# Nanobody design against a thioesterase domain-containing protein

The target is a thioesterase domain-containing protein from Actinomycetota: MDINRLHAISDPIERARAMNEALPDGLDKLMKIEFLSVDSKYLLAQMPVAGNNQPFGILHGGANAVLAESMASIAALFLVEPGDRAVGIQVAMTHHASAKSGIVKGEAFLIHAGRSIATYDVKIHNEDNVLSSSGQVICFLKRS

The starting nanobody, numbered sequentially along its chain, is: EVQLVESGGGLVQAGGSLRLSCVASGIKLFNYGMAWYRQPPGNERDWVATISDEPTIYADSVKGRFTVSRDNAKNTLYLQMNSLEPEDTATYYCWDVYRAIWGQGTLVTVSS

This is the structural model for those sequences.
Amino acid sequence: MDINRLHAISDPIERARAMNEALPDGLDKLMKIEFLSVDSKYLLAQMPVAGNNQPFGILHGGANAVLAESMASIAALFLVEPGDRAVGIQVAMTHHASAKSGIVKGEAFLIHAGRSIATYDVKIHNEDNVLSSSGQVICFLKRS
Amino acid sequence: EVQLVESGGGLVQAGGSLRLSCVASGIKLFNYGMAWYRQPPGNERDWVATISDEPTIYADSVKGRFTVSRDNAKNTLYLQMNSLEPEDTATYYCWDVYRAIWGQGTLVTVSS
């Protein structure tokens, strides 16, 4: 993944497109997470229900937690210089309503960024625009 | 069936103000992601601002001069442009991030 190129893109929608093209194989790809807008203060992404089901067919609650951590940790990469790292260290999610089909839409909002810690609020809505899950992700910023 | 229609463009003197409107039909604007872009004559489209629930984020070249707002009842997105400069001359477009839909654009010309 070419982090220098991604940092050079100021347009958050274009950065999201470049991010999706640059994603290596891994959990985000397996879950078909797609980034729609990428900025350090605000990130938009989506994820299908199909393939991420819990045993009774609705979206797995844990899939929401993975989406939340991925959104926040990706956004936090743009709080630091290229070559620095951002890693999620806590994810706490509350599930309010089911997502039965279609696409869930996630938003990550920067609440606070210090030298070493960034905190993001996350909201995830189902295809009917009902708040399905919400919570907070704390990221550790590894600066050189 | 889904349409975005921009309006409010025109000729304005440097230092002046304009408010652009983007009226949507066939969708509800307030479901997460809209953006303003502009295309200066003979150049590529430049990103101006993105609005969601919060925060609105702006390109550095327009921070402090441009403000995005919306009116849910009218299904309309606004771009308030203040302290306009000749470099702001462009066709302005609204963009639905999720559906990848552009409006037709509205021309803004800022004279010296």
């Amino acid at each position: 993944m070419d982090i220098n190129r991604l940092h050079a893109i100021s347009d958050p929608i274009e950065r999201a497109r470049a991010m999706n093209e640059a994603l290596p194989d891994g959990l985000d790809k397996l879950m078909k997470i797609e980034f729609l807008s990428v900025d350090s203060k605000y990130l938009l992404a989506q994820m299908p229900v199909a393939g991420n089901n819990q045993p009774f067919g609705i979206l797995h609650g844990g899939a929401n937690a993975v989406l939340a951590e991925s959104m926040a940790s990706i956004a936090a990469l743009f709080l630091v210089e290229p070559g620095d790292r951002a890693v999620g260290i806590q994810v706490a999610m509350t599930h309010h309503a089911s997502a039965k089909s279609g696409i869930v839409k996630g938003e990550a909002f920067l609440i606070h960024a210090g030298r070493s810690i960034a905190t993001y609020d996350v909201k995830i809505h189902n295809e009917d625009n009902v708040l399905s899950s919400s919570g907070q992700v704390i990221c550790f910023l590894k600066r050189s | 069936e889904v349409q975005l229609v921009e309006s409010g463009g025109g000729l304005v003197q440097a230092g002046g103000s304009l408010r652009l409107s983007c009226v949507a039909s066939g969708i509800k604007l307030f479901n997460y992601g809209m953006a303003w872009y502009r295309q200066p004559p003979g150049n590529e489209r430049d990103w101006v601002a993105t609005i969601s629930d919060e925060p609105t984020i702006y390109a550095d070249s327009v921070k402090g001069r441009f403000t995005v707002s919306r009116d849910n009842a009218k299904n309309t997105l606004y771009l308030q442009m203040n302290s306009l400069e000749p470099e702001d001359t462009a066709t302005y477009y609204c963009w639905d991030v999720y559906r990848a839909i552009w409006g037709q654009g509205t021309l803004v010309t800022v004279s010296s």

All structures and binding outcomes here are computational estimates, and none has been measured.

1. What does N31Q/Y98D do to the starting binder, the first reference? N31 in CDR1 has no steady contact, while Y98 in CDR3 rests on target L36, L44 and K105. The candidate is a much poorer predicted binder, with no reliable placement on the target. Burying a charge beside two leucines may be costly, though N31Q could also contribute.

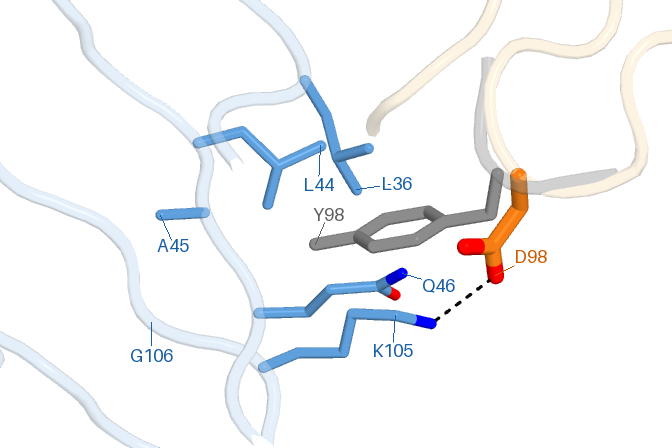
Y98D near target L36, L44 and K105, with the old side chain gray, the new one orange and target residues blue. Only one of the repeated predictions is pictured each time, with dashes for its possible hydrogen bonds; the text follows the consensus of the predictions, so the two can differ.

2. How does N31K/P55F fare, given that N31 is free and P55 in CDR2 only grazes target K41 and F109? Predicted binding is essentially unchanged, and the reference stays. F55 lies against target Y42 and F109, and K31 brushes target N129. Binder D53 loses contact with target F109 and leaves the like-charged E107, so the effects may cancel.

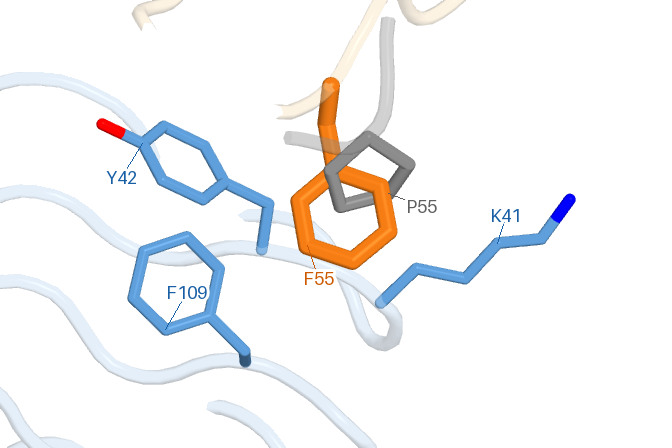
P55F beside target K41, Y42 and F109.

3. What follows from G33W/Y98M, where G33 in CDR1 skims target L44 and Y98 covers target L36, L44 and K105? A large predicted loss follows, and the model finds no dependable binding position. The rigid tryptophan ring may crowd the surface near target L44, but its effect cannot be separated from that of the methionine.

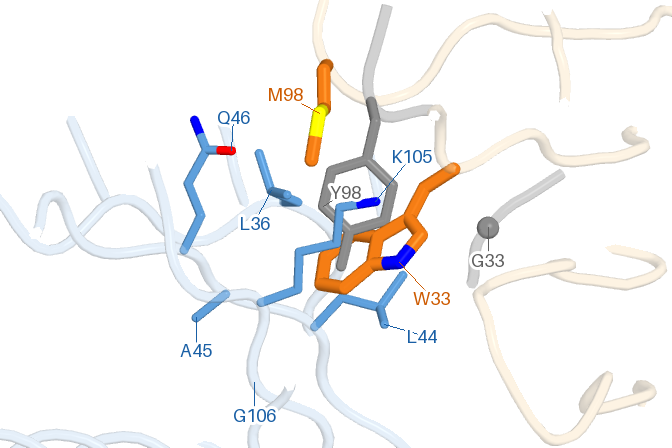
G33W/Y98M with target L36, L44, Q46 and K105.

4. In CDR2, S52 sits against target Y42, and P55 lightly touches target K41 and F109. What happens with S52V/P55D? The pair is predicted to impair binding severely, leaving the placement uncertain. Branched valine may not fit where serine did, or aspartate may be ill suited to the nearby aromatic rings.

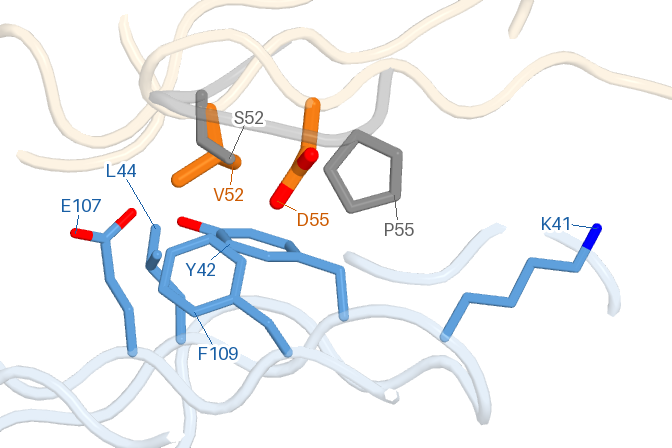
S52V/P55D, laid onto the earlier design's pose, near target K41, Y42 and F109.

5. In CDR3, V97 contacts target I13 and L36, while A100 has no steady partner. What is the effect of V97I/A100K? It brings a large predicted gain and becomes the reference. I97 keeps both contacts and reaches target L44, K100 forms a salt bridge with target E34, and binder T50 now meets target Y42. Fuller hydrophobic burial and a complementary charge are both plausible causes.

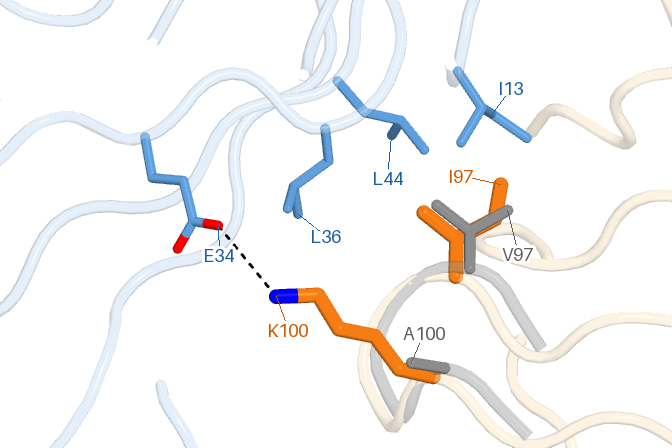
V97I/A100K with target I13, E34, L36 and L44.

6. What does F30Y/Y32Q do in CDR1? F30 leans on target H125 and N129, while Y32 contacts target L44 and E107 and hydrogen-bonds to H125. The pair is predicted to be harmless but no improvement, so it is not kept. Y30 retains target N129, and Q32 touches target E107 and hydrogen-bonds to N129. This largely polar edge seems to accept alternative contacts.

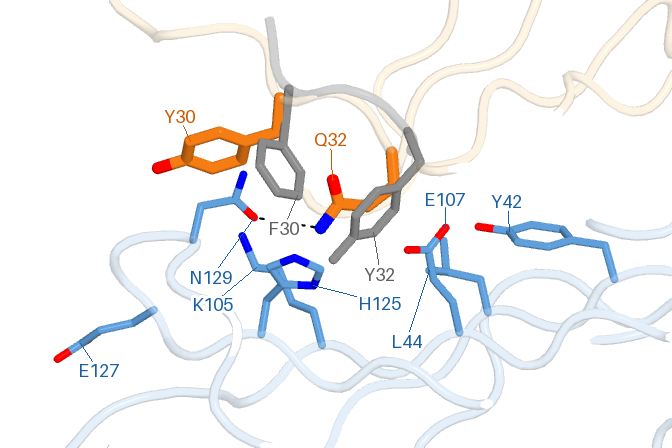
F30Y/Y32Q near target E107, H125 and N129.

7. How does S52L/Y98I compare, with S52 against target Y42 and Y98 spanning target L36, L44 and K105? It is a far poorer predicted binder. L52 still meets target Y42, but I98 keeps only K105. Binder T50 loses target Y42, and binder Y32 loses its hydrogen bond to target H125. Both candidates with a larger hydrophobe at 52 show predicted losses, hinting at limited room, though neither tests it alone.

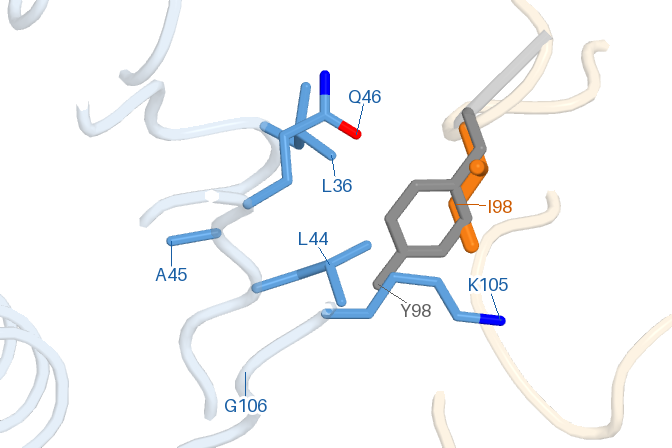
Y98I beside target L36, L44 and K105.

8. Y32 touches target L44 and E107 and hydrogen-bonds to H125, while E54 in CDR2 grazes target F109. What comes of Y32R/E54N? Predicted binding holds level, and the reference stands. R32 forms a salt bridge with target E107 and a hydrogen bond with N129, and N54 settles against target F109. The new pairings may merely replace what tyrosine supplied.

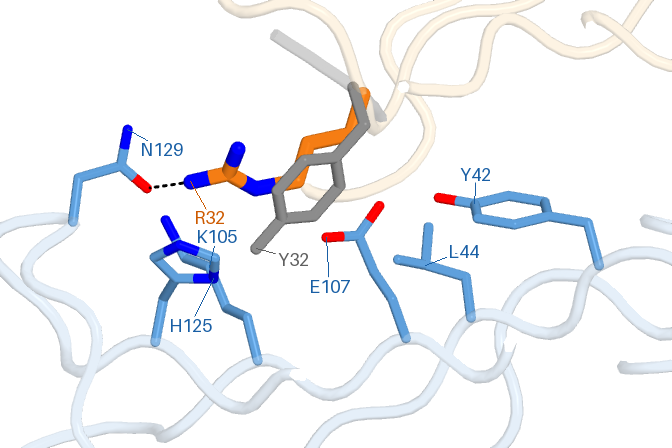
Y32R with target L44, E107, H125 and N129.

9. What does F30Y/G33R yield, when F30 contacts target H125 and N129 and G33 just reaches target L44? There is no clear predicted gain or loss, so neither change is kept. R33 lies along target L44, hydrogen-bonds to Y42 and forms a salt bridge with E107. However, Y30 has no steady contact, and binder Y32 loses target E107 and its bond to H125. A long, flexible residue apparently fits at 33, perhaps at a neighbor's expense.

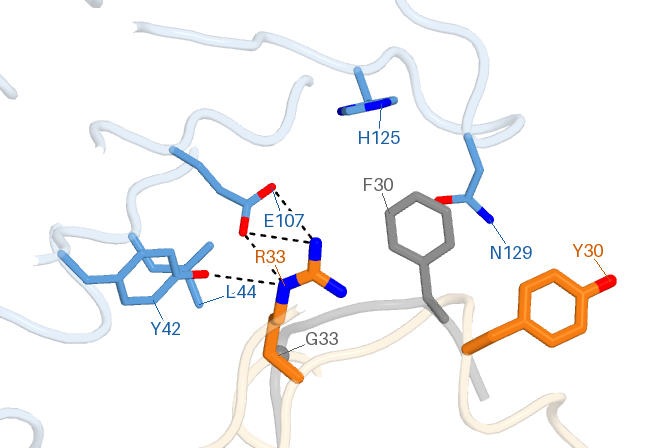
F30Y/G33R near target Y42, L44, E107 and H125.

10. D53 in CDR2 touches target F109 and forms a salt bridge with K123, but sits near the like-charged E107. I97 nestles among target I13, L36 and L44. How does D53H/I97D fare? It is predicted to be very harmful, and no trustworthy complex emerges. A carboxylate among three hydrophobic side chains is a likely cause, although histidine also removes the acidic partner of target K123.

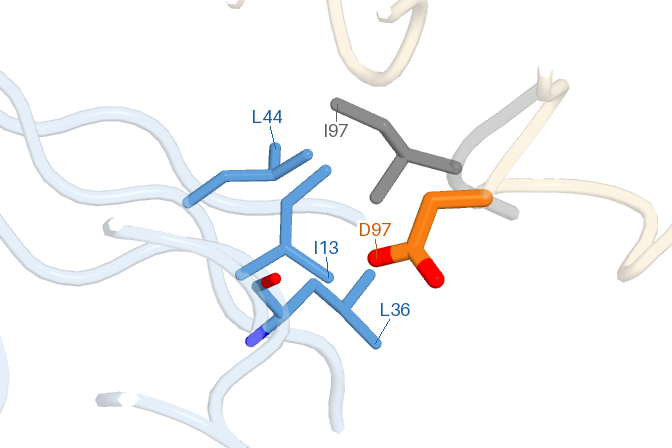
I97D among target I13, L36 and L44.

11. What happens with Y32R/D53Q, which replaces the tyrosine bonded to target H125 and the aspartate paired with target K123? The result is a large predicted loss. Q53 hydrogen-bonds to target E107 but has no salt bridge, and R32 now lies near the positive target K105. Binder F30 and T50 also lose contacts. Since Y32R was tolerated alongside E54N, the trouble probably lies in D53Q or in this combination.

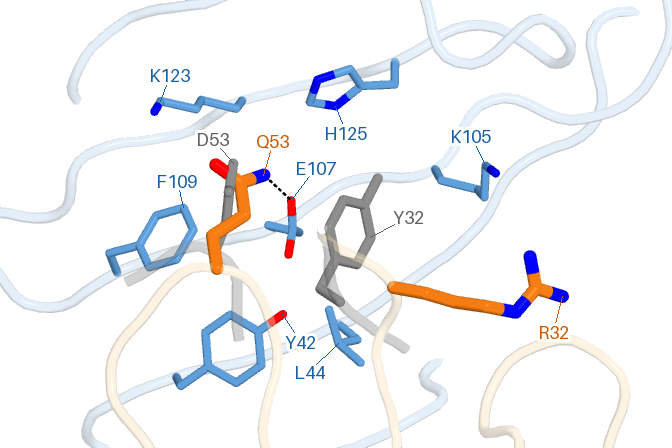
Y32R/D53Q with target K105, E107, F109 and K123.

12. F30 rests on target H125 and N129, and I57 in CDR2 on target D39 and Y42. What does F30L/I57V do? Predicted binding barely moves, and the reference is retained. L30 keeps only target N129 and V57 only target Y42, suggesting that the lost contacts contribute little.

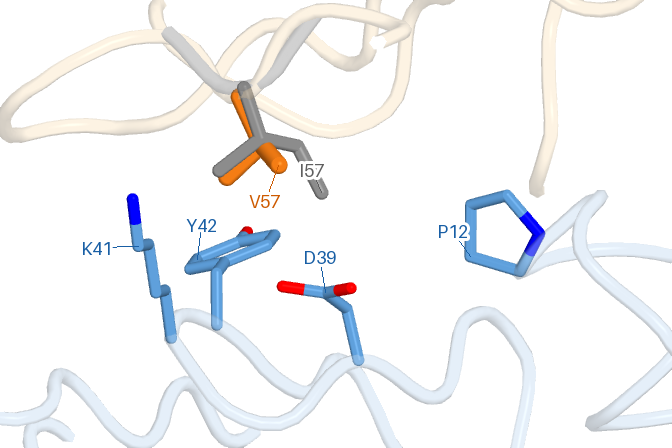
I57V beside target P12, D39 and Y42.

13. How does I97F/Y98F affect CDR3, where I97 contacts target I13, L36 and L44, and Y98 contacts target L36, L44 and K105? It is predicted to be neutral and is not adopted. Both rings preserve those contacts, F97 adds target S37, and binder W95 and W102 reach target I13. The patch seems to accept a larger hydrophobe without rewarding it, and the tyrosine hydroxyl looks dispensable.

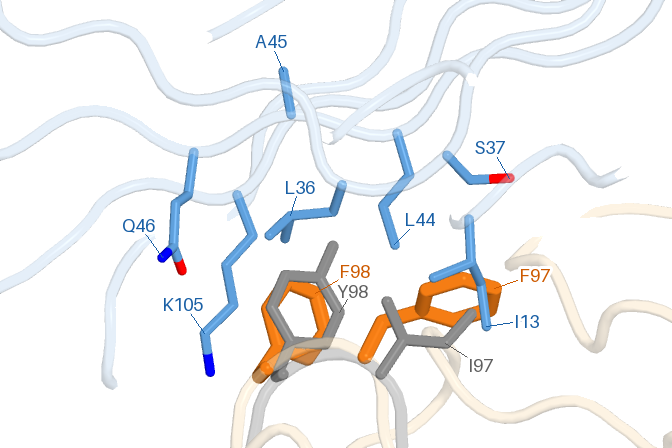
I97F/Y98F with target I13, L36, S37, L44 and K105.

14. D53 contacts target F109 and K123 while lying close to the acidic E107, and P55 now has no steady contact. What is the effect of D53S/P55V? The candidate is a better predicted binder and takes over as the reference. S53 hydrogen-bonds to target E107, including through the backbone, while V55 makes no steady contact. Serine may relieve repulsion with a better fit than glutamine or histidine, though valine could also help by altering the loop.

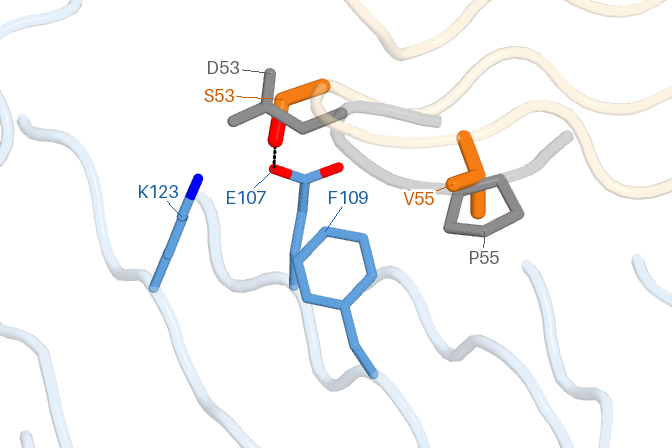
D53S/P55V near target E107, F109 and K123.

15. What comes of F30Q/I51G, with F30 now only brushing target K105 and N129, and I51 in CDR2 brushing target Y42? Predicted binding stays about the same, as does the reference. Both new residues remain marginal. Binder V55 gains target Y42 and F109 while binder S53 loses its hydrogen bonds to target E107, possibly an even exchange.

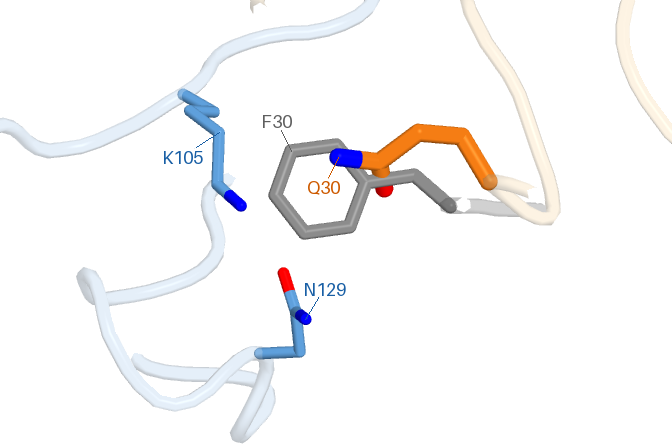
F30Q beside target K105 and N129.

16. F30 makes only glancing contact with target K105 and N129, while T50 at the start of CDR2 presses against target Y42. How does F30W/T50P compare? It is predicted to impair binding greatly. W30 grazes target N129, and P50 meets target P12 instead of Y42. Position 30 has tolerated several replacements, so suspicion falls on proline, which removes a backbone hydrogen-bond donor and may distort the strand.

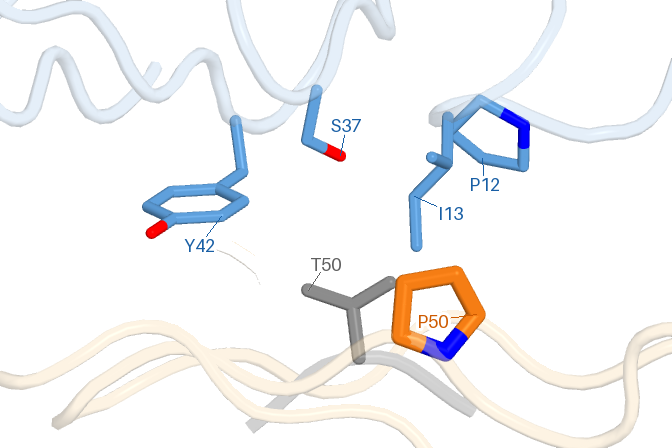
T50P with target P12, I13 and Y42.

17. What does G33P/Y98I do, given that G33 skims target L44 and Y98 contacts target L36, L44, Q46 and K105? The pair is predicted to be helpful and becomes the reference. P33 sits against target L44, while I98 keeps only K105. Binder V55 gains target Y42 and F109, although binder Y32 loses contacts and S53 loses its backbone bond to target E107. Proline may stiffen CDR1 and cover the leucine that tyrosine leaves. Y98I also appeared in the predicted loss with S52L, so its partner seems to matter.

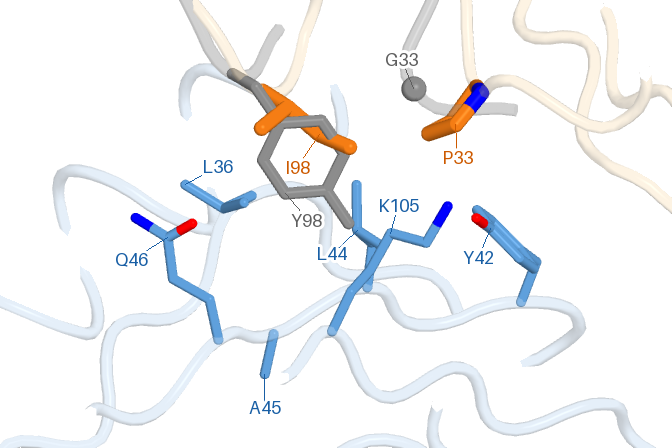
G33P/Y98I near target L36, Y42, L44 and K105.

18. S53 now only grazes target E107 and F109, and I98 lies against target K105. What follows from S53E/I98T? There is no appreciable predicted difference, and the reference stays. E53 has no steady contact, T98 keeps target K105, and binder F30 and N31 gain backbone hydrogen bonds to target N129 and K105, respectively. With P33 in place, position 98 apparently needs little bulk.

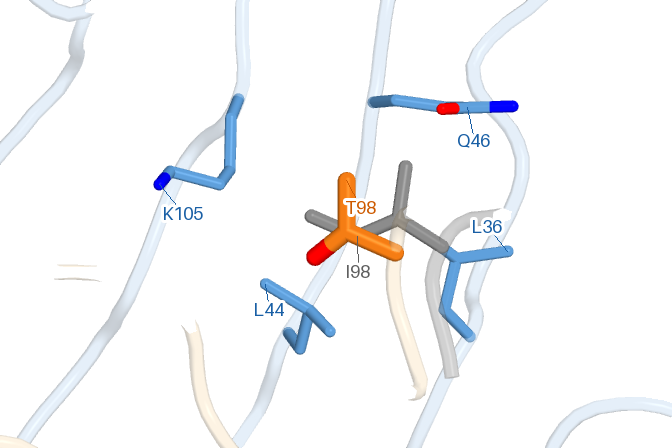
I98T with target L36, L44, Q46 and K105.

The best design overall is candidate 17, carrying G33P/D53S/P55V/V97I/Y98I/A100K. It is a far better predicted binder than the start, with a confidently modelled interface: EVQLVESGGGLVQAGGSLRLSCVASGIKLFNYPMAWYRQPPGNERDWVATISSEVTIYADSVKGRFTVSRDNAKNTLYLQMNSLEPEDTATYYCWDIIRKIWGQGTLVTVSS

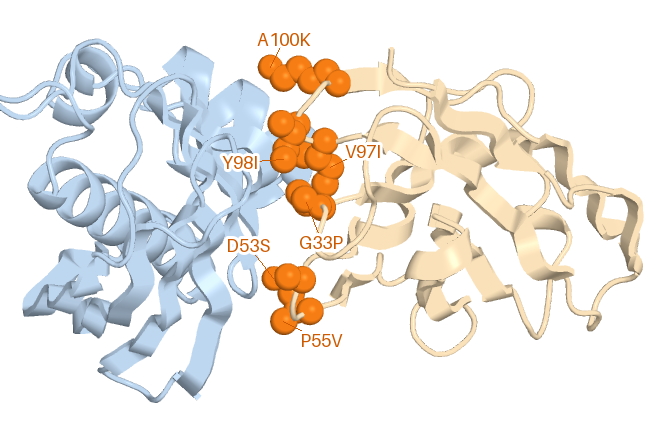
The whole final complex, with the target pale blue, the binder pale orange and side chains that differ from the start as orange spheres.

For this target, the predictions favor hydrophobic cover of the patch formed by I13 on a helix and L36 and L44 on strands. Isoleucine at binder position 97 supplies it, phenylalanine is tolerated there, and P33 adds contact with target L44. Beside the patch, binder K100 offers a positive charge to target E34. Position 98 needs no aromatic ring once P33 is present, with isoleucine or threonine meeting target K105.

On the CDR2 side, the predictions favor small T50 and S52 against target Y42, and a hydrophobe such as V55 against target Y42 and F109. Serine suits binder position 53, while binder E54 pairs with target K123 and I57 contacts target D39 and K41. In the framework, Y37 hydrogen-bonds to target D11 and touches I13, and W47 rests on target D11 and P12, though neither was varied. Binder positions 30 to 32 appear to contribute less.

The predictions argue against aspartate at binder positions 97 and 98, larger hydrophobes at 52, proline at 50 and tryptophan at 33, and more tentatively against glutamine or histidine at 53 and aspartate at 55. Every change came paired with another, so these warnings remain inferences about individual residues.